Designing a small binder for a PemK-like protein

The site on this PemK-like protein from Rhodobacterales posed a problem of mixed chemistry. Hydrophobic side chains from strands and a helix lay close to charged residues and exposed backbone, so a binder had to cover greasy surface without stranding polar groups. Every structure and effect reported here came from computational prediction, and nothing was measured.

Target sequence: MTDSDTPKIGQVWRYPYLWSHEADAGRIEGAKQRPTAVSLLTTNKEGEDVVMLVPLTTLDPAGNPFAVKVPETELRRAGLDPAVQAWVIANEYNFEAYKRTYYLEPGAHQGQFSSMFIKLVQGKMVEAIKSRKAKGVSRN

Starting binder sequence: QRRIVYAFVVKIDDDDDDDPVSLLIVAYPRGNSSTYDFDLLDTDGDLVENAYIADGYLYYTIDGVEKRIPDDDAELQ

A model of the two together, with the target as the first chain:
Amino acid sequence: MTDSDTPKIGQVWRYPYLWSHEADAGRIEGAKQRPTAVSLLTTNKEGEDVVMLVPLTTLDPAGNPFAVKVPETELRRAGLDPAVQAWVIANEYNFEAYKRTYYLEPGAHQGQFSSMFIKLVQGKMVEAIKSRKAKGVSRN
Amino acid sequence: QRRIVYAFVVKIDDDDDDDPVSLLIVAYPRGNSSTYDFDLLDTDGDLVENAYIADGYLYYTIDGVEKRIPDDDAELQ
């Protein structure tokens, strides 16, 4: 076990994702585990590692300009069924100091997007933030 | 009172450009819930090496020089 203990940008994890509308309704737990990608990392003032996470969905994004279709090759990299269409939603995030929650357990790691694909997702996140269309939920 | 709670450095690497560009993504609360809004800090295209929140300020480093702005975000509103 070398560096598999630390989440890395591009990794896809099964994660109890909490949508912003669920959090607005007072929920504190995600309804289900879903594939979720590590999009960005930082360190907080206490020196703890913080992850920003973007969810995947198989539901048609209905014209959401910030949904990124996942190519078949990237579905395979992520450990997902390449026969099932999926999108990354780049205008909704969860973020946390991940060592506090233990949601990112070793058994939840499914795979990893290529650096090219996660950079495309990051670009869509920047577009969403610049347009003031991005929302996030703290899991801490 | 809204304040910046987190800052993420995102590096945009465009194969068509000579140098990558850094942006600061800042997060601040939307009220009394656990939900947050985000904004971008424009550093005039400079590469940001580090960013963190401390003692009422957002600190960030460009070319080895640490700078700061108040976390109460008058310019971000």

The binder had 77 residues. In the starting model, its first strand lay along target Leu40 and Thr42, its second reached target Val126 and Ile129, and its third ran beside target Ala134 to Ser138. Each variant carried substitutions in the binder and was compared with the current lead, initially this starting design.

1. The binder carrying asparagine in place of Tyr36 was predicted to bind far less well than the current lead. The tyrosine, on the third strand, had packed against target Phe95 and Ser138 while its backbone hydrogen-bonded to target Gly136. The variant could not be placed on the target with confidence, suggesting that a short amide was a poor substitute for the ring.

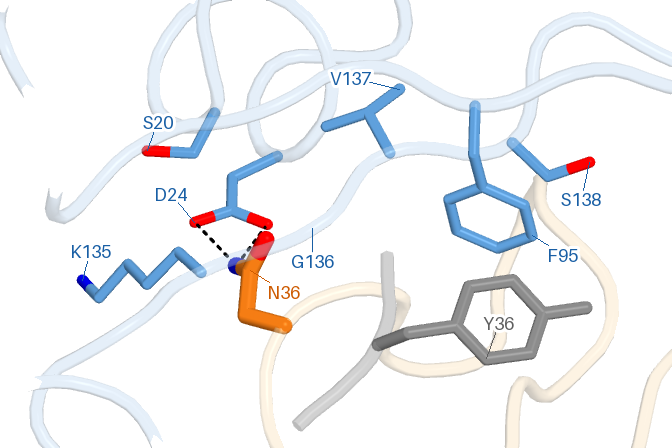
Asparagine in place of binder Tyr36 near target Phe95, Gly136 and Ser138, with the old side chain gray, the new one orange and target residues blue. Only one of the repeated predictions is pictured each time, with dashes for its possible hydrogen bonds; the text counts only contacts that most of the models share.

2. The variant with glutamate in place of Ile12 and arginine in place of Phe38 performed far worse in prediction, and its binding position was uncertain. Ile12 had only grazed target Val126, whereas Phe38 had nestled among target Met52, Tyr93, Phe95, Ile129 and Ala134 to Gly136. Burying a charge in that largely nonpolar pocket was a plausible cause, although the substitutions were not tested separately.

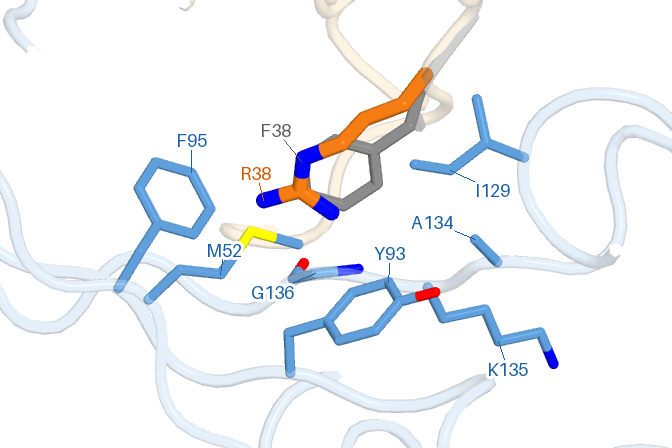
Arginine in place of binder Phe38, among target Met52, Tyr93, Phe95 and Ile129.

3. The computed effect of methionine in place of Phe8, with tryptophan in place of Tyr36, was a reduction in binding. On the first strand, Phe8 had covered target Leu40, Thr42, Val50 and Met52, of which methionine retained Thr42 and Met52. Tryptophan kept target Phe95 and the backbone bond to Gly136 but lost Ser138. Either loss of packing could have mattered.

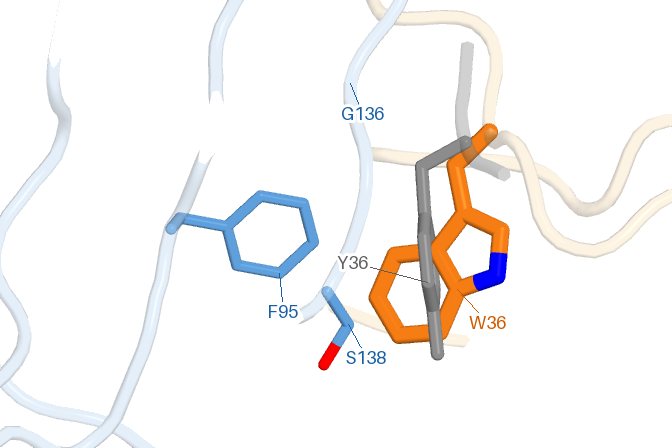
Tryptophan in place of binder Tyr36, beside target Phe95, Gly136 and Ser138.

4. With asparagine in place of Ser34, the binder was predicted to outperform the current lead. This loop residue kept its backbone pairing with target Ser138 and added a hydrogen bond to that residue's backbone, perhaps because the amide reached farther than a hydroxyl. Binder Ser33 also gained a hydrogen bond to target Asp24, while binder Arg30 lost its salt bridge there. This variant became the lead.

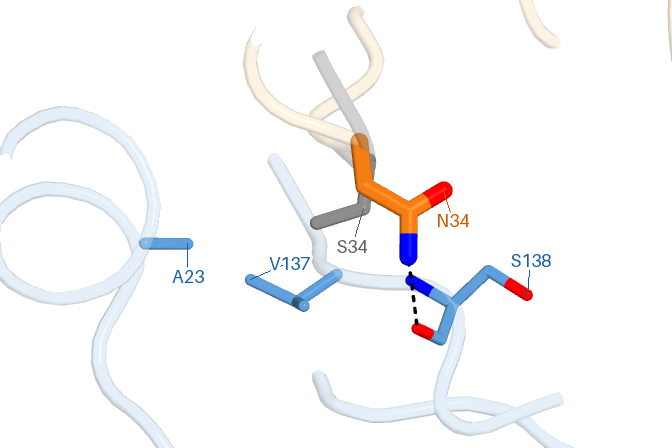
Asparagine in place of binder Ser34, near target Ala23, Val137 and Ser138.

5. The variant with aspartate in place of Ser33 and tyrosine in place of Asp39 performed far worse in the model. Position 33 lost its hydrogen bond and packing with target Asp24, as might be expected of neighboring negative charges. Tyrosine still lay against target Arg132 but could not preserve the salt bridge. The share due to each substitution remained unknown.

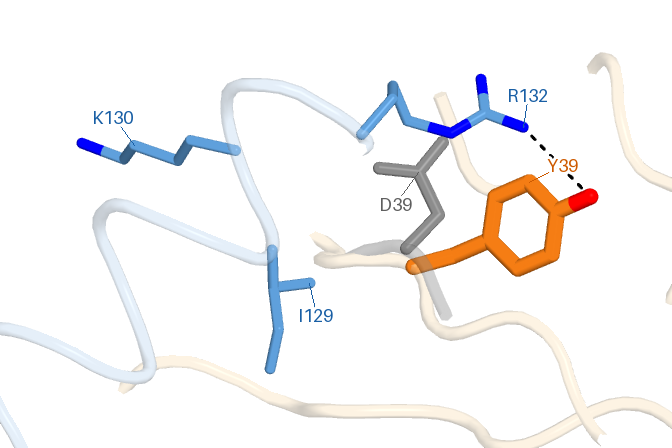
Tyrosine in place of binder Asp39, near target Ile129, Lys130 and Arg132.

6. The predicted effect of methionine in place of Tyr36, with alanine in place of Gln77, was weaker binding. Methionine kept the backbone bond to target Gly136 and packed there, but left target Phe95 and Ser138. The terminal glutamine had merely brushed target Arg132, and alanine made no lasting contact. Losing the ring seemed the likelier cause, though the pairing left this open.

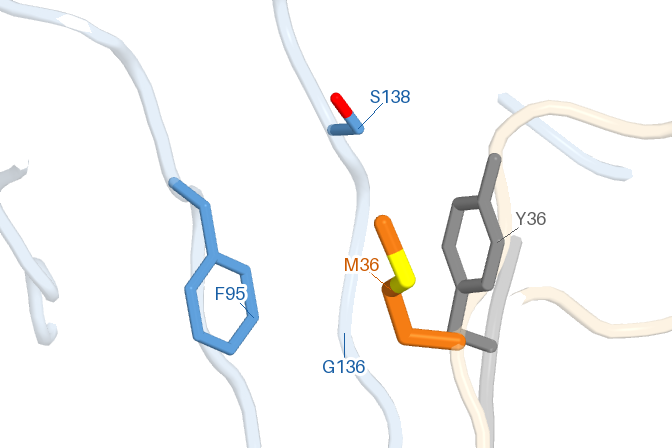
Methionine in place of binder Tyr36, with target Phe95, Gly136 and Ser138.

7. The binder carrying histidine in place of Tyr36 was computed to underperform the current lead. Histidine preserved the packing on target Phe95 and the backbone bond to Gly136, but no longer packed on Ser138. A smaller, more polar ring apparently did only part of tyrosine's job.

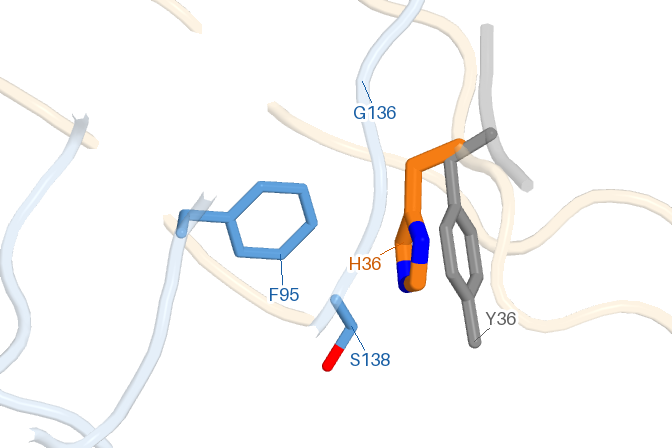
Histidine in place of binder Tyr36, next to target Phe95, Gly136 and Ser138.

8. The variant with leucine in place of Ile25 performed on par with the current lead in prediction. From the second strand, leucine retained the contact with target Ile129 and also reached target Met52. The site seemed to accept either branched hydrocarbon, and the added contact brought no evident benefit. The lead kept isoleucine.

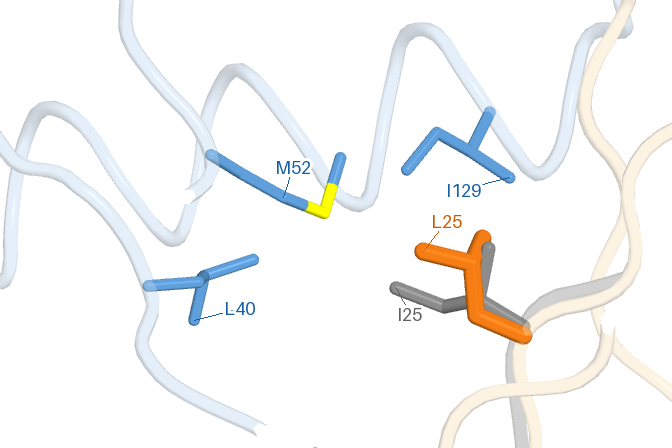
Leucine in place of binder Ile25, near target Leu40, Met52 and Ile129.

9. The modelled effect of histidine in place of Phe8, with leucine in place of Ile25, was a large reduction in binding. In the lead, Phe8 had packed on target Thr42, Val50 and Phe95, whereas histidine held only Thr42. Leu25 behaved as in variant 8, where it was neutral. That pointed to histidine, whose polar ring probably suited this hydrophobic patch poorly.

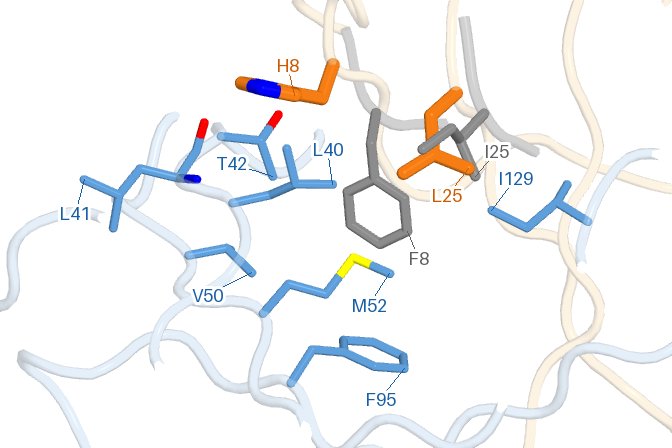
Histidine in place of binder Phe8 and leucine in place of binder Ile25, with target Thr42, Val50, Met52, Phe95 and Ile129.

10. With serine in place of Phe8 and phenylalanine in place of Val10, the binder was predicted to fall far short of the current lead. Serine packed on and hydrogen-bonded to target Thr42 but gave up Val50 and Phe95. The new ring at position 10 kept target Leu40 and added Gln122 and Val126. These gains may have been too little to offset the missing ring at position 8, or the added bulk may itself have been unfavorable.

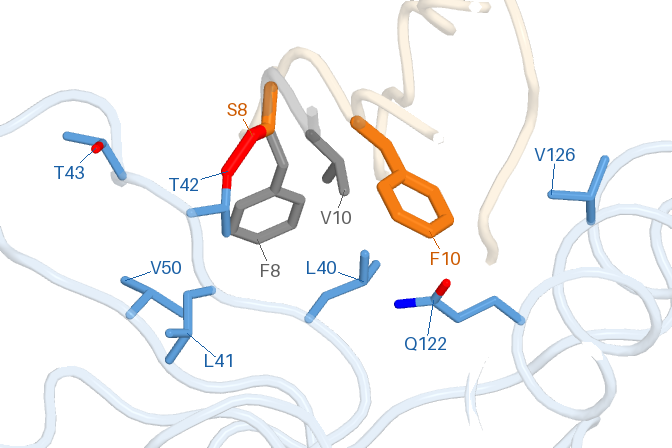
Serine in place of binder Phe8 and phenylalanine in place of binder Val10, near target Leu40, Thr42, Val50, Gln122 and Val126.

11. The variant with valine in place of Ser33 performed worse in the model. Serine had packed against and hydrogen-bonded to target Asp24, while valine, lacking a hydroxyl, had no persistent target contact. Together with variant 5, this suggested that a small, uncharged polar residue suited the loop beside that carboxylate.

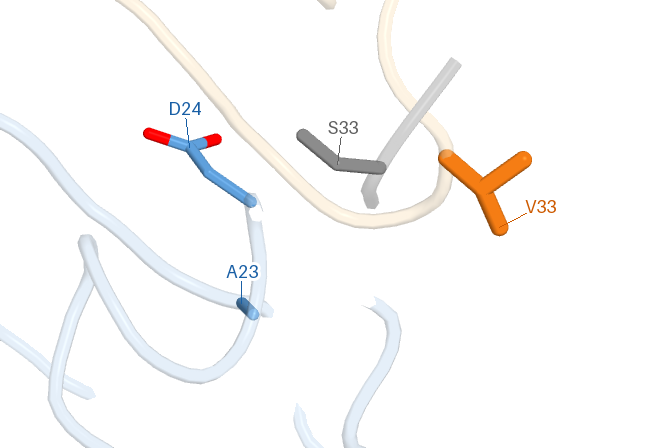
Valine in place of binder Ser33, near target Ala23 and Asp24.

12. The predicted effect of serine in place of Asn32, with methionine in place of Leu40, was an improvement. Methionine kept leucine's packing on target Ile129 and Lys130 and extended to Val126, plausibly because its flexible chain could follow the helix. Ser32 grazed target Ala23, where asparagine had made no stable contact. Binder Arg30 regained its salt bridge to target Asp24, while the hydrogen bonds added at binder Ser33 and Asn34 in variant 4 disappeared. Neither substitution could be credited alone, and both entered the lead.

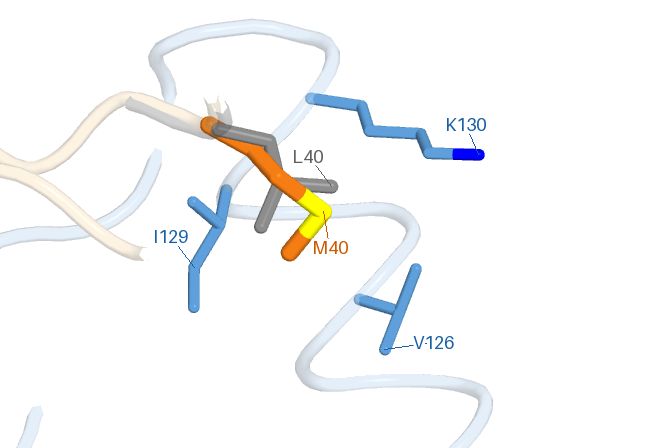
Methionine in place of binder Leu40, against target Val126, Ile129 and Lys130.

13. The binder carrying aspartate in place of Tyr36 and glutamate in place of Asp37 was predicted to bind far more weakly, with no reliable placement on the target. Asp37 had made only glancing contact with target Ala134 and Lys135, and glutamate preserved its charge. The more drastic change, and the likelier cause, was trading the ring against target Phe95 for a short charged group, echoing variant 1.

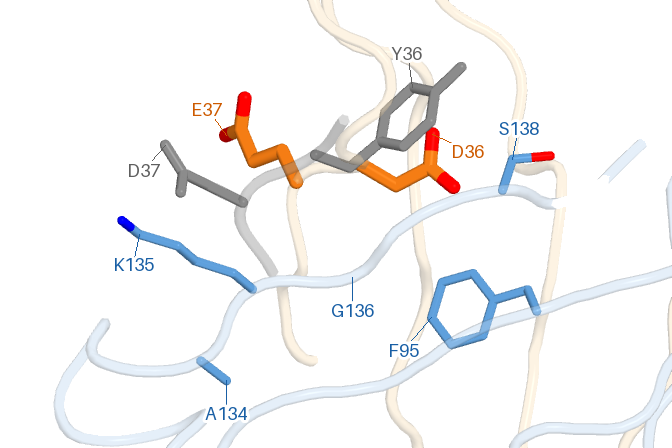
Aspartate in place of binder Tyr36 and glutamate in place of binder Asp37, near target Phe95, Ala134, Lys135 and Ser138.

14. The variant with tryptophan in place of Asn34 and tyrosine in place of Met40 performed far worse in prediction. Tryptophan preserved the backbone pairing with target Ser138. Tyrosine held target Lys130 but lost Val126 and Ile129, so a rigid ring may have fitted the helix less well than an aliphatic chain. A cost from the bulky tryptophan could not be excluded.

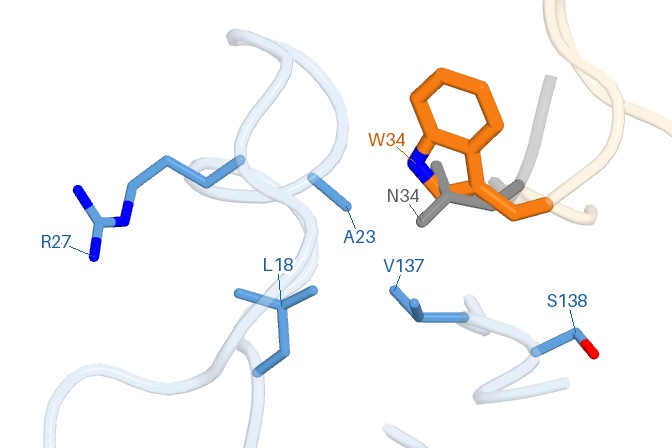
Tryptophan in place of binder Asn34, near target Leu18, Ala23, Arg27 and Ser138.

15. The computed effect of proline in place of Asp13, with threonine in place of Pro20, was neutral. Proline packed against target Lys119, which aspartate had scarcely reached, and position 20 made no lasting target contact in either form. These loop positions appeared tolerant, and neither substitution was kept.

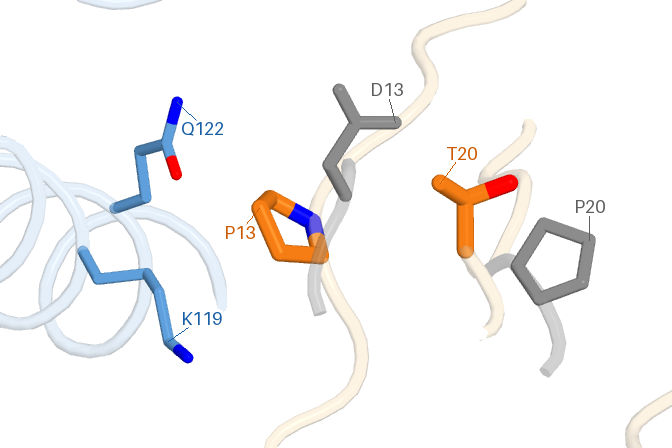
Proline in place of binder Asp13 and threonine in place of binder Pro20, with target Lys119 and Gln122.

16. With leucine in place of Ile12, the binder was predicted to match the current lead. Isoleucine had packed on target Leu40, whereas leucine only skimmed that residue and target Gln122. Meanwhile binder Leu23 gained packing on target Val126, so the small shifts may have balanced. The lead was unchanged.

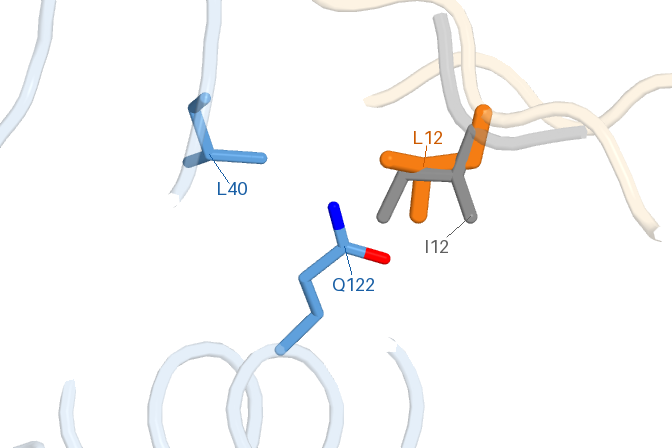
Leucine in place of binder Ile12, near target Leu40 and Gln122.

17. The variant with leucine in place of Phe8 and alanine in place of Asp39 performed worse in the model. Leucine kept target Thr42 but lost Val50 and Phe95, suggesting that hydrophobicity without a broad ring was insufficient. Alanine still packed on target Arg132 but gave up the salt bridge, so this variant alone could not assign the cost.

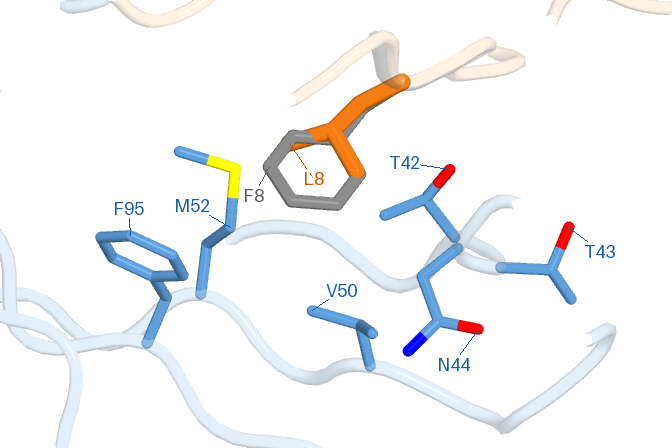
Leucine in place of binder Phe8, with target Thr42, Val50, Met52 and Phe95.

18. The predicted effect of leucine in place of Ile12, with alanine in place of Asp39, was an improvement, and both were kept. Leu12 repeated the light contacts of variant 16, and binder Leu23 again packed on target Val126. Alanine lost the salt bridge to target Arg132 and only brushed that residue and Ile129. Because Leu12 alone had been neutral, the gain appeared to need alanine, alone or in combination, though the contacts did not explain why. This also implicated Leu8 in the decline of variant 17.

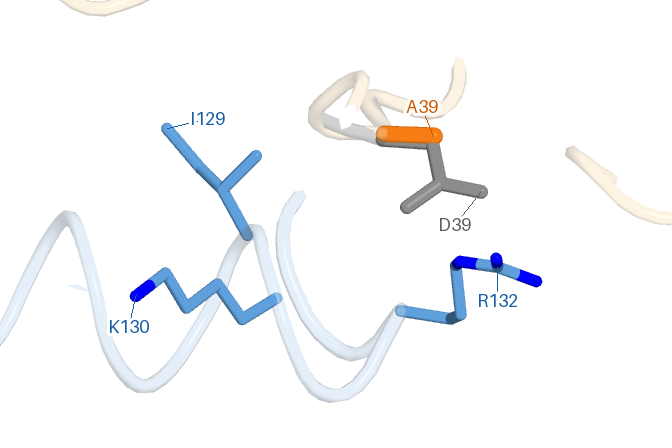
Alanine in place of binder Asp39, near target Ile129, Lys130 and Arg132.

Variant 18 was the best design overall, with a confidently modelled interface and far better predicted binding than the start. It carried Leu12, Ser32, Asn34, Ala39 and Met40.

Final binder sequence: QRRIVYAFVVKLDDDDDDDPVSLLIVAYPRGSSNTYDFAMLDTDGDLVENAYIADGYLYYTIDGVEKRIPDDDAELQ

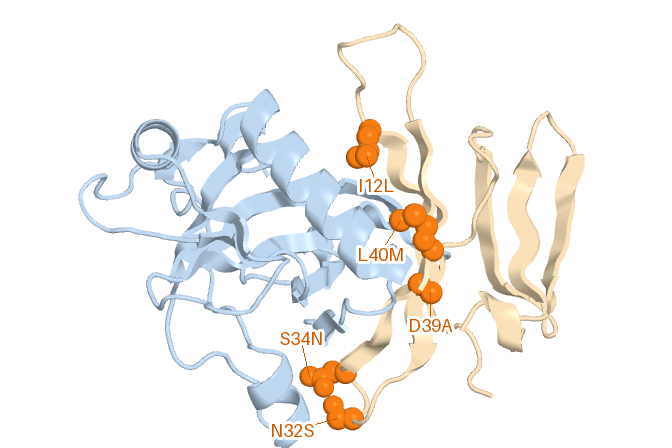
The whole final complex, with the target pale blue, the binder pale orange and side chains that differ from the start as orange spheres.

For this target, the predictions favored an aromatic core around target Phe95: binder Phe8 toward target Thr42 and Val50, binder Tyr36 beside target Gly136, and binder Phe38 in the pocket lined by target Met52, Tyr93 and Ile129. Every variant that replaced one of these rings fared worse, though often with another substitution present. Backbone hydrogen bonds from binder Val9, Asn34, Tyr36 and Phe38 to target Thr42, Ser138, Gly136 and Ala134, respectively, framed that core.

Along the target helix bearing Val126 and Ile129, the predictions favored aliphatic side chains, with isoleucine or leucine at binder position 25 and methionine at 40. In the loop near target Asp24 and Ser138, they favored modest, uncharged polar residues, namely binder Ser33 and Asn34. Binder position 39 could be as small as alanine and needed no salt bridge. The changes to avoid, by these predictions, were above all small, polar or charged replacements for the core rings and, less certainly, bulky rings at binder positions 34, 39 and 40.